The target is an HPt (histidine-containing phosphotransfer) domain-containing protein from Pseudodesulfovibrio indicus: MTDQFNPSAPGEGASGFDADAAREDMGLSDEEFALLAGRAREEIAARLEAVRQGFRESDLPGVALNSHTIKSVAASLGAEGVRRVAERLELCAREGDADRCSRHLPSMEGEAGWLLKVLGRL

The starting binder is a nanobody, numbered sequentially along its chain: QVQLQESGGGLVQAGGSLRLSCAASGNTDDTGLMGWYRQAPGKEREFVAAIYRNGAAIYADSVKGRFTISRDNAKNTVYLQMNSLKPEDTAVYYCASGFGAYWGQGTQVTVSS

The predicted pose of the binder on its target:
Amino acid sequence: MTDQFNPSAPGEGASGFDADAAREDMGLSDEEFALLAGRAREEIAARLEAVRQGFRESDLPGVALNSHTIKSVAASLGAEGVRRVAERLELCAREGDADRCSRHLPSMEGEAGWLLKVLGRL
Amino acid sequence: QVQLQESGGGLVQAGGSLRLSCAASGNTDDTGLMGWYRQAPGKEREFVAAIYRNGAAIYADSVKGRFTISRDNAKNTVYLQMNSLKPEDTAVYYCASGFGAYWGQGTQVTVSS
């Protein structure tokens, strides 16, 4: 196990993302938040696919760039689980060890996949 | 860790236009979603517009068609073009980042009839 908080992809509750709380904190109506969440969902999905492609092509700068974007979008929603794994992947990609970096991909898939499901239900 | 500085507010007649700017400095990780809120005297702060780094934008119904949000990622700056202004748009306008974790100090917009 990694630390008690994230040895593997954390469970859905461990990520701490609460869509209703995010909406209230942003001062948005349900319709406004659904639009914002939909655009966040599209961006994260596209960037996650770009991360996968970066690993397939050994394009670590591309992995870093796309992970940075996922980190930024997740931070804007308060989605700390995704923000954290995206930051880890971004930093690892900048270090240049593709095999070690690719071992972070399952955590990113788990956290981002869960967030995409939550955002998709809005 | 992000600092936000608004500018561009002022006094304008109804039907007029203003352009607000918000420059972000410091840790730009928190600028993935930036936006504008406003607060009129005696009222709660309300959402105006927001824009993602990729340019995707959303607007409150009350400003749709009159206001346009845009951003220049190289400058970490967000703009709010406000056209066809109404007295009801009178408020302090705040730039926000990080789903409301970071706020500027606000810029006054006053629309006279």

The site is mostly helical, with hydrophobic target residues (Met26, Leu35, Leu36, Ala40, Val73 and the loop residue Leu28) alongside polar ones such as Arg39, Glu43, Ser72 and Ser76. The nanobody meets it with all three CDRs and with framework residues Tyr37 and Phe47. All structures and outcomes here are computed, not measured. Each trial is compared with the parent sequence, the best design up to that point.

## Trial 1: positions 29 and 32

With tyrosine in place of Asp29 and arginine in place of Gly32, both in CDR1, predicted affinity is lower. The variant has no reliable pose. Tyrosine cannot keep the aspartate's salt bridge to target Lys71, but either mutation could be responsible.

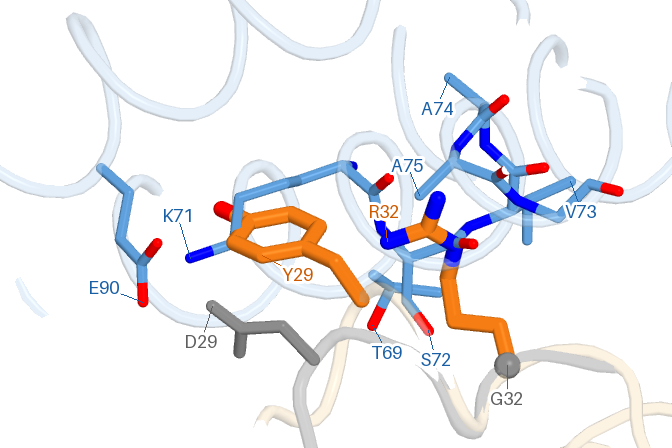
Tyr29 and Arg32 laid onto the parent's pose near target Lys71 and Ser72, with old side chains gray, new ones orange and target residues blue. These views use one predicted model apiece and draw its polar contacts as dashes; the text follows the consensus of the predictions, so the two can differ.

## Trial 2: positions 52, 56 and 98

Arginine in place of Tyr52, asparagine in place of Ala56 and proline in place of Gly98 come out behind in the prediction. The complex is not modelled with confidence. In the parent, Tyr52 and Ala56 of CDR2 both lie against target Arg39, so an added positive charge is one plausible problem.

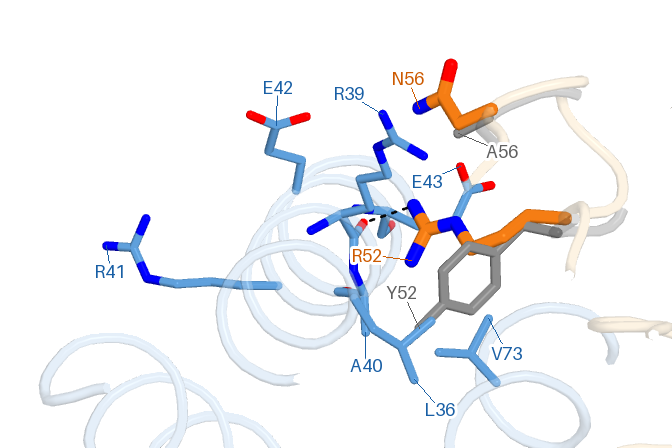
Arg52 and Asn56 with target Leu36, Arg39 and Glu43.

## Trial 3: positions 30, 33 and 99

A variant with leucine in place of Asp30, arginine in place of Leu33 and glutamine in place of Phe99 is predicted to bind more weakly. Its placement is uncertain. Leu33 rests on target Leu36 and Ser76, and Phe99 on target Met26, so polar replacements may sacrifice hydrophobic packing.

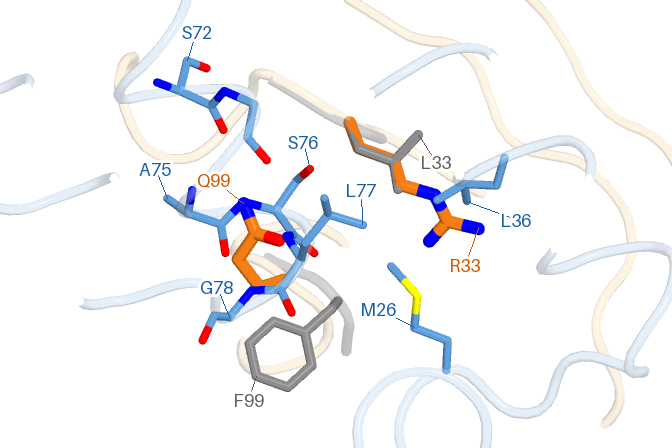
Gln99 and Arg33 laid onto the parent's pose beside target Met26, Leu36 and Ser76.

## Trial 4: position 52

With phenylalanine in place of Tyr52, computed binding goes up sharply, and this becomes the parent sequence. The tyrosine's hydrogen bond to the backbone of target Leu36 disappears, while the ring still covers Leu36, Arg39 and Ala40 and now reaches Val73. Binder Arg53 also gains contact with target Thr69. I infer that this largely nonpolar patch suits a plain ring better than one carrying a hydroxyl.

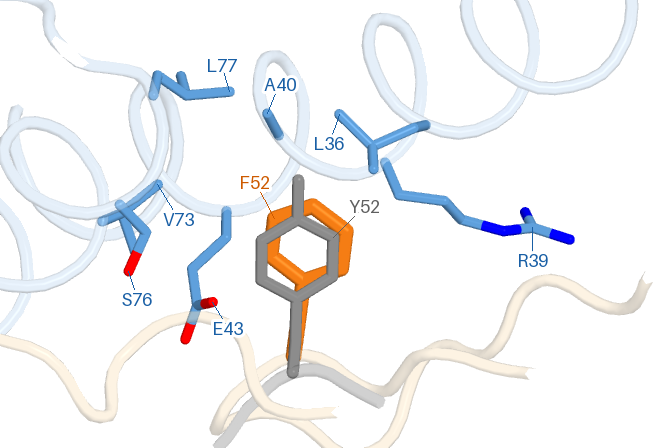
Phenylalanine in place of Tyr52 among target Leu36, Arg39, Ala40 and Val73.

## Trial 5: position 32

Tyrosine in place of Gly32 is predicted to be neutral, so the parent stays. Glycine's backbone hydrogen bond to target Ser72 gives way to a hydrogen bond with Glu43 and packing against Ser72 and Val73. Binder Phe52 loses its own contact with target Val73, so gains and losses may cancel.

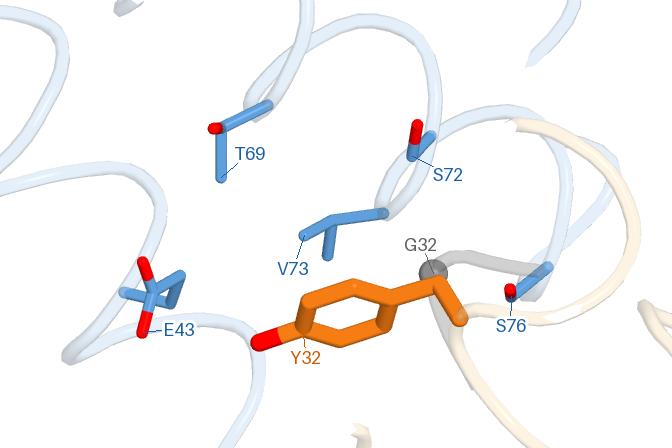
Tyr32 with target Glu43, Ser72 and Val73.

## Trial 6: positions 32 and 98

Tyrosine in place of Gly32, together with methionine in place of Gly98, is predicted to be deleterious. Tyr32 again reaches target Glu43 and Val73, but Met98 in CDR3 finds no stable partner. The pose shifts and binder Phe52 comes off target Leu36. Since Tyr32 alone makes little difference, the methionine seems poorly accommodated in this background.

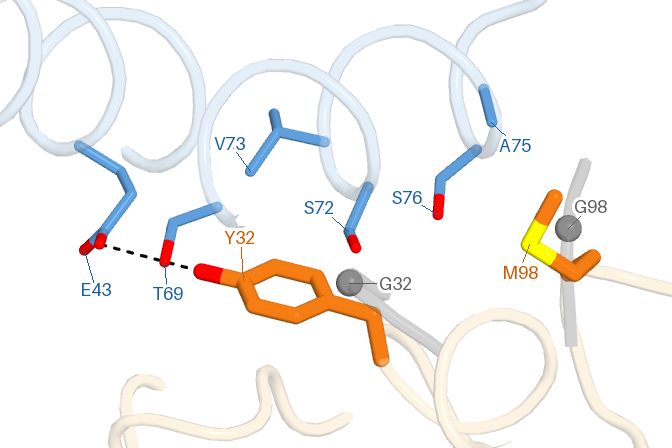
Tyr32 and Met98 with target Glu43, Val73 and Ser76.

## Trial 7: positions 32 and 52

Predicted affinity is much lower with glutamate in place of Gly32 and asparagine in place of Phe52. No dependable pose emerges. Asparagine probably cannot cover the patch as the ring does, and glutamate may bring a like charge near target Glu43, but the effects cannot be separated.

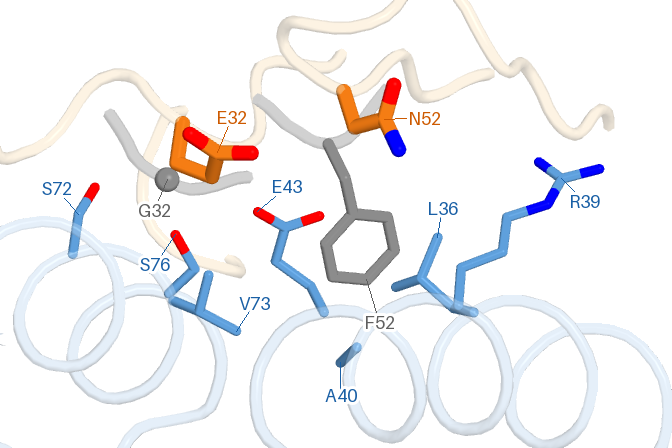
Asn52 and Glu32 with target Leu36, Glu43 and Val73.

## Trial 8: positions 30, 32 and 53

Glycine in place of Asp30, valine in place of Gly32 and serine in place of Arg53 come out far behind in the prediction. Without a trustworthy pose, the cause is open. The parent's Gly32 hydrogen bond to target Ser72 and Arg53 packing on target Thr69 are both at stake, whereas Asp30 only grazes the surface.

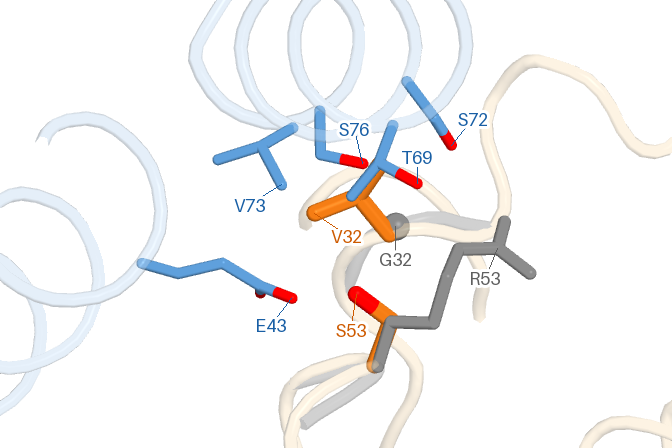
Val32 and Ser53 laid onto the parent's pose near target Thr69 and Ser72.

## Trial 9: position 57

With threonine in place of Ala57 in CDR2, computed binding goes down. Both residues merely brush target Arg39, and the contacts do not explain the loss.

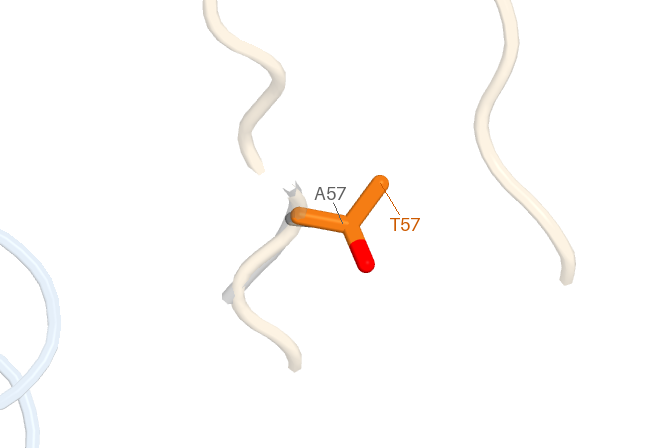
Threonine in place of Ala57, with no target residue close enough to draw.

## Trial 10: positions 30 and 32

Glutamate in place of Asp30 and methionine in place of Gly32 give a design predicted to bind more weakly. Glu30 makes no lasting contact, while Met32 lies on target Ser72 and Val73. Binder Asp29 gains a hydrogen bond to target His68, but positions 29 and 32 both lose their backbone hydrogen bonds to target Ser72, which the new packing may not repay.

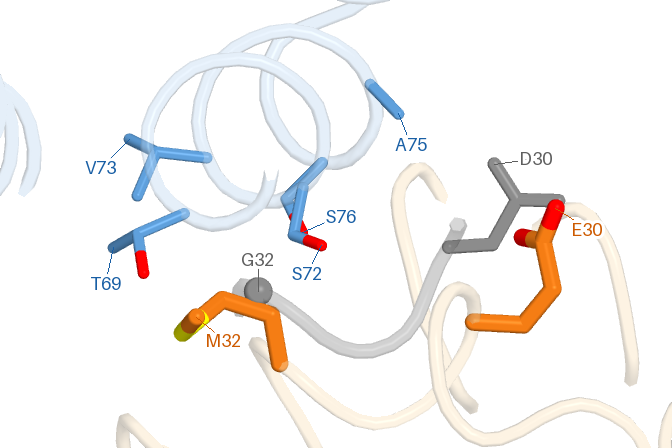
Met32 and Glu30 with target Ser72, Val73 and Ser76.

## Trial 11: positions 98 and 99

With methionine in place of Gly98 and glycine in place of Phe99, predicted affinity is much higher, and the pair is carried forward. Phe99 had lain across target Asp25, Met26 and residues 76 to 78; Gly99 hardly engages them. Instead, Met98 packs against target Met26 and Leu28 and makes a backbone hydrogen bond to Ser76. The same methionine found no partner beside Phe99 in trial 6, so removing the ring may give it room, though neither mutation is tested alone.

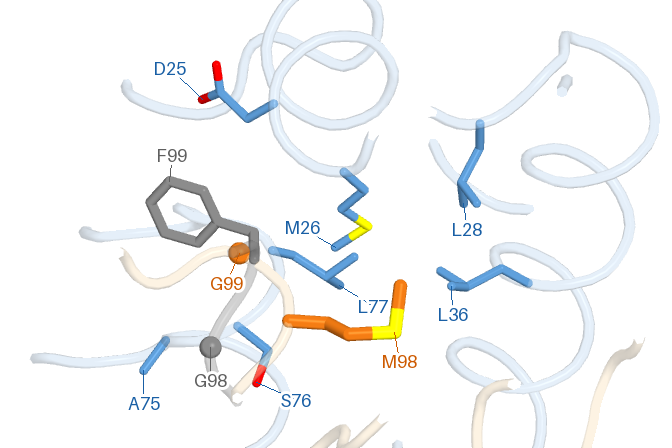
Gly99 and Met98 with target Met26, Leu28 and Ser76.

## Trial 12: position 56

Proline in place of Ala56 is predicted to be strongly deleterious. Contact with target Arg39 survives, but binder Arg53 leaves target Thr69, and binder Asp29 loses packing on target Lys71 and its hydrogen bond to Ser72. Proline's constrained backbone may distort CDR2 and disturb how the nanobody sits.

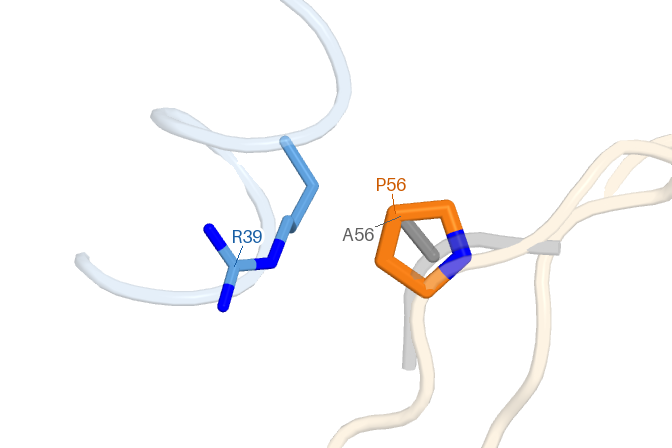
Proline in place of Ala56 beside target Arg39.

## Trial 13: positions 28 and 33

Computed binding goes down steeply with valine in place of Thr28 and tyrosine in place of Leu33. Position 28 is peripheral before and after. Leu33 had contacted target Met26, Leu36 and Ser76, whereas Tyr33 lies on Ala40 and Val73. Binder Phe52 loses target Ala40, and Asp29 its salt bridge. Crowding between the rings is a plausible cause, although the tyrosine is not tested alone.

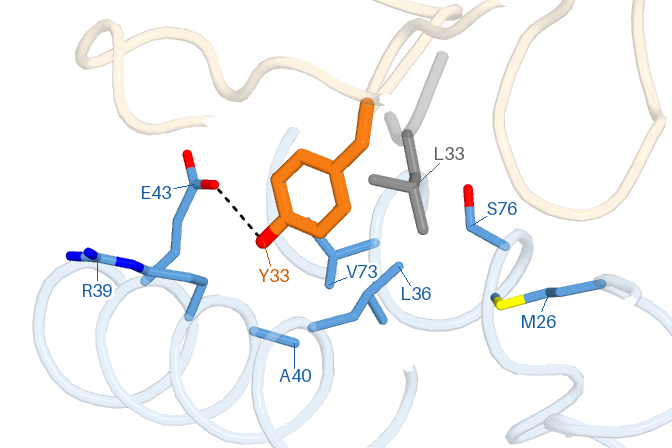
Tyrosine in place of Leu33 among target Leu36, Ala40, Val73 and Ser76.

## Trial 14: positions 32, 57 and 100

Glutamine in place of Gly32, threonine in place of Ala57 and serine in place of Gly100 come out ahead in the prediction and are all kept. Gln32 hydrogen-bonds to target Ser72 and packs on Ser72 and Val73. Binder Asn54 gains a hydrogen bond to target Glu43, while Asp29 gives up its salt bridge to target Lys71. Thr57 loses the alanine's backbone hydrogen bond to target Arg39, and Ser100 has no consistent contact. Gln32 is the likeliest contributor, but no variant isolates it.

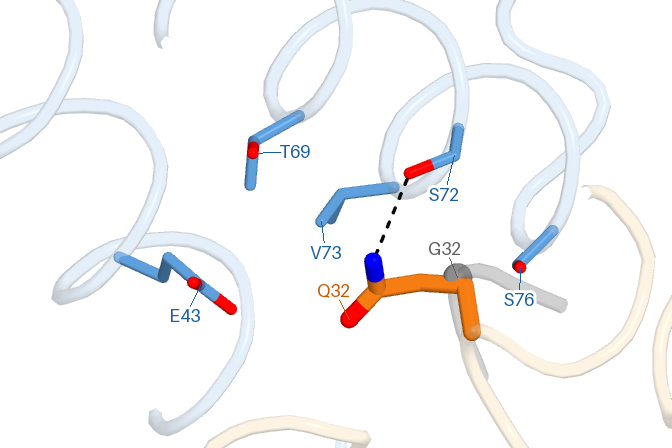
Glutamine in place of Gly32 beside target Ser72 and Val73.

## Trial 15: position 58

With glutamine in place of Ile58 in CDR2, the nanobody is predicted to bind far more weakly. Glutamine still touches target Leu35 and Leu36 and adds hydrogen bonds to the backbone of target Glu32 and Leu36, while binder Gln32 loses its bond to target Ser72. The new bonds apparently do not repay the cost of putting an amide against two leucines.

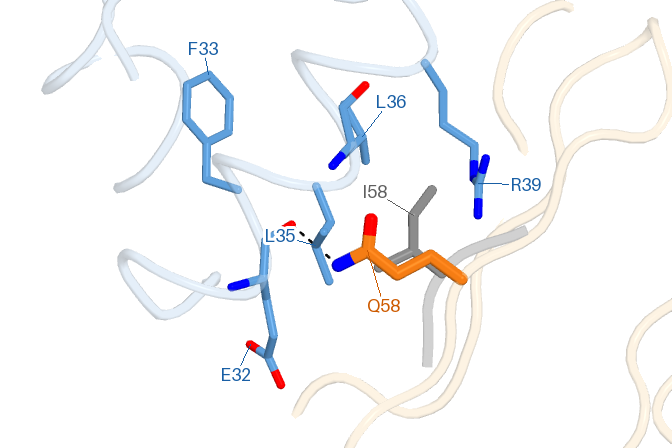
Glutamine in place of Ile58 beside target Glu32, Leu35 and Leu36.

## Trial 16: positions 29 and 98

Serine in place of Asp29 and phenylalanine in place of Met98 lower the predicted affinity, so the parent stays. Ser29 makes a backbone hydrogen bond to target His68, and Phe98 keeps target Met26 and adds Ser76. However, binder Gln32 loses its hydrogen bond to target Ser72, and Asn54 its packing on target Glu43. The rigid ring may fit less easily than methionine, though the serine could also be responsible.

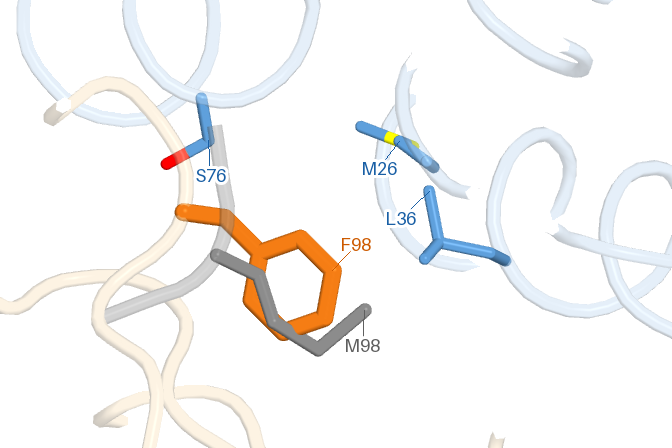
Phenylalanine in place of Met98 with target Met26, Leu36 and Ser76.

## What this target wants

The best design comes from trial 14 and is far ahead of the start in the prediction, with a confidently modelled interface: QVQLQESGGGLVQAGGSLRLSCAASGNTDDTQLMGWYRQAPGKEREFVAAIFRNGATIYADSVKGRFTISRDNAKNTVYLQMNSLKPEDTAVYYCASMGSAYWGQGTQVTVSS

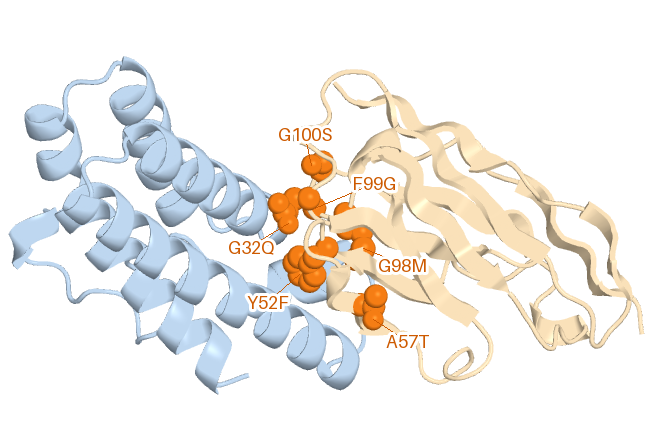
The final complex, with the target pale blue, the binder pale orange and side chains that differ from the start as orange spheres.

The predictions favor a hydrophobic center around target Leu36, made by binder Leu33, Phe52 and Ile58. Phenylalanine rather than tyrosine at 52, and isoleucine rather than glutamine at 58, have the most direct support. Target Met26 is covered by binder Tyr37 and by Met98, which is favored with glycine at 99, while binder Phe47 lies on target Leu28 and Glu32.

Around this center, the favored design uses neutral amides, with binder Gln32 bonding to target Ser72 and Asn54 to target Glu43, and keeps a small Ala56 against target Arg39. The starting salt bridge to target Lys71 appears dispensable.

The predictions argue against polar groups at 52 and 58, even when they make hydrogen bonds, and against proline at 56. Less certainly, since other mutations accompany them, they disfavor bulky replacements for Leu33 and charged residues at binder position 32.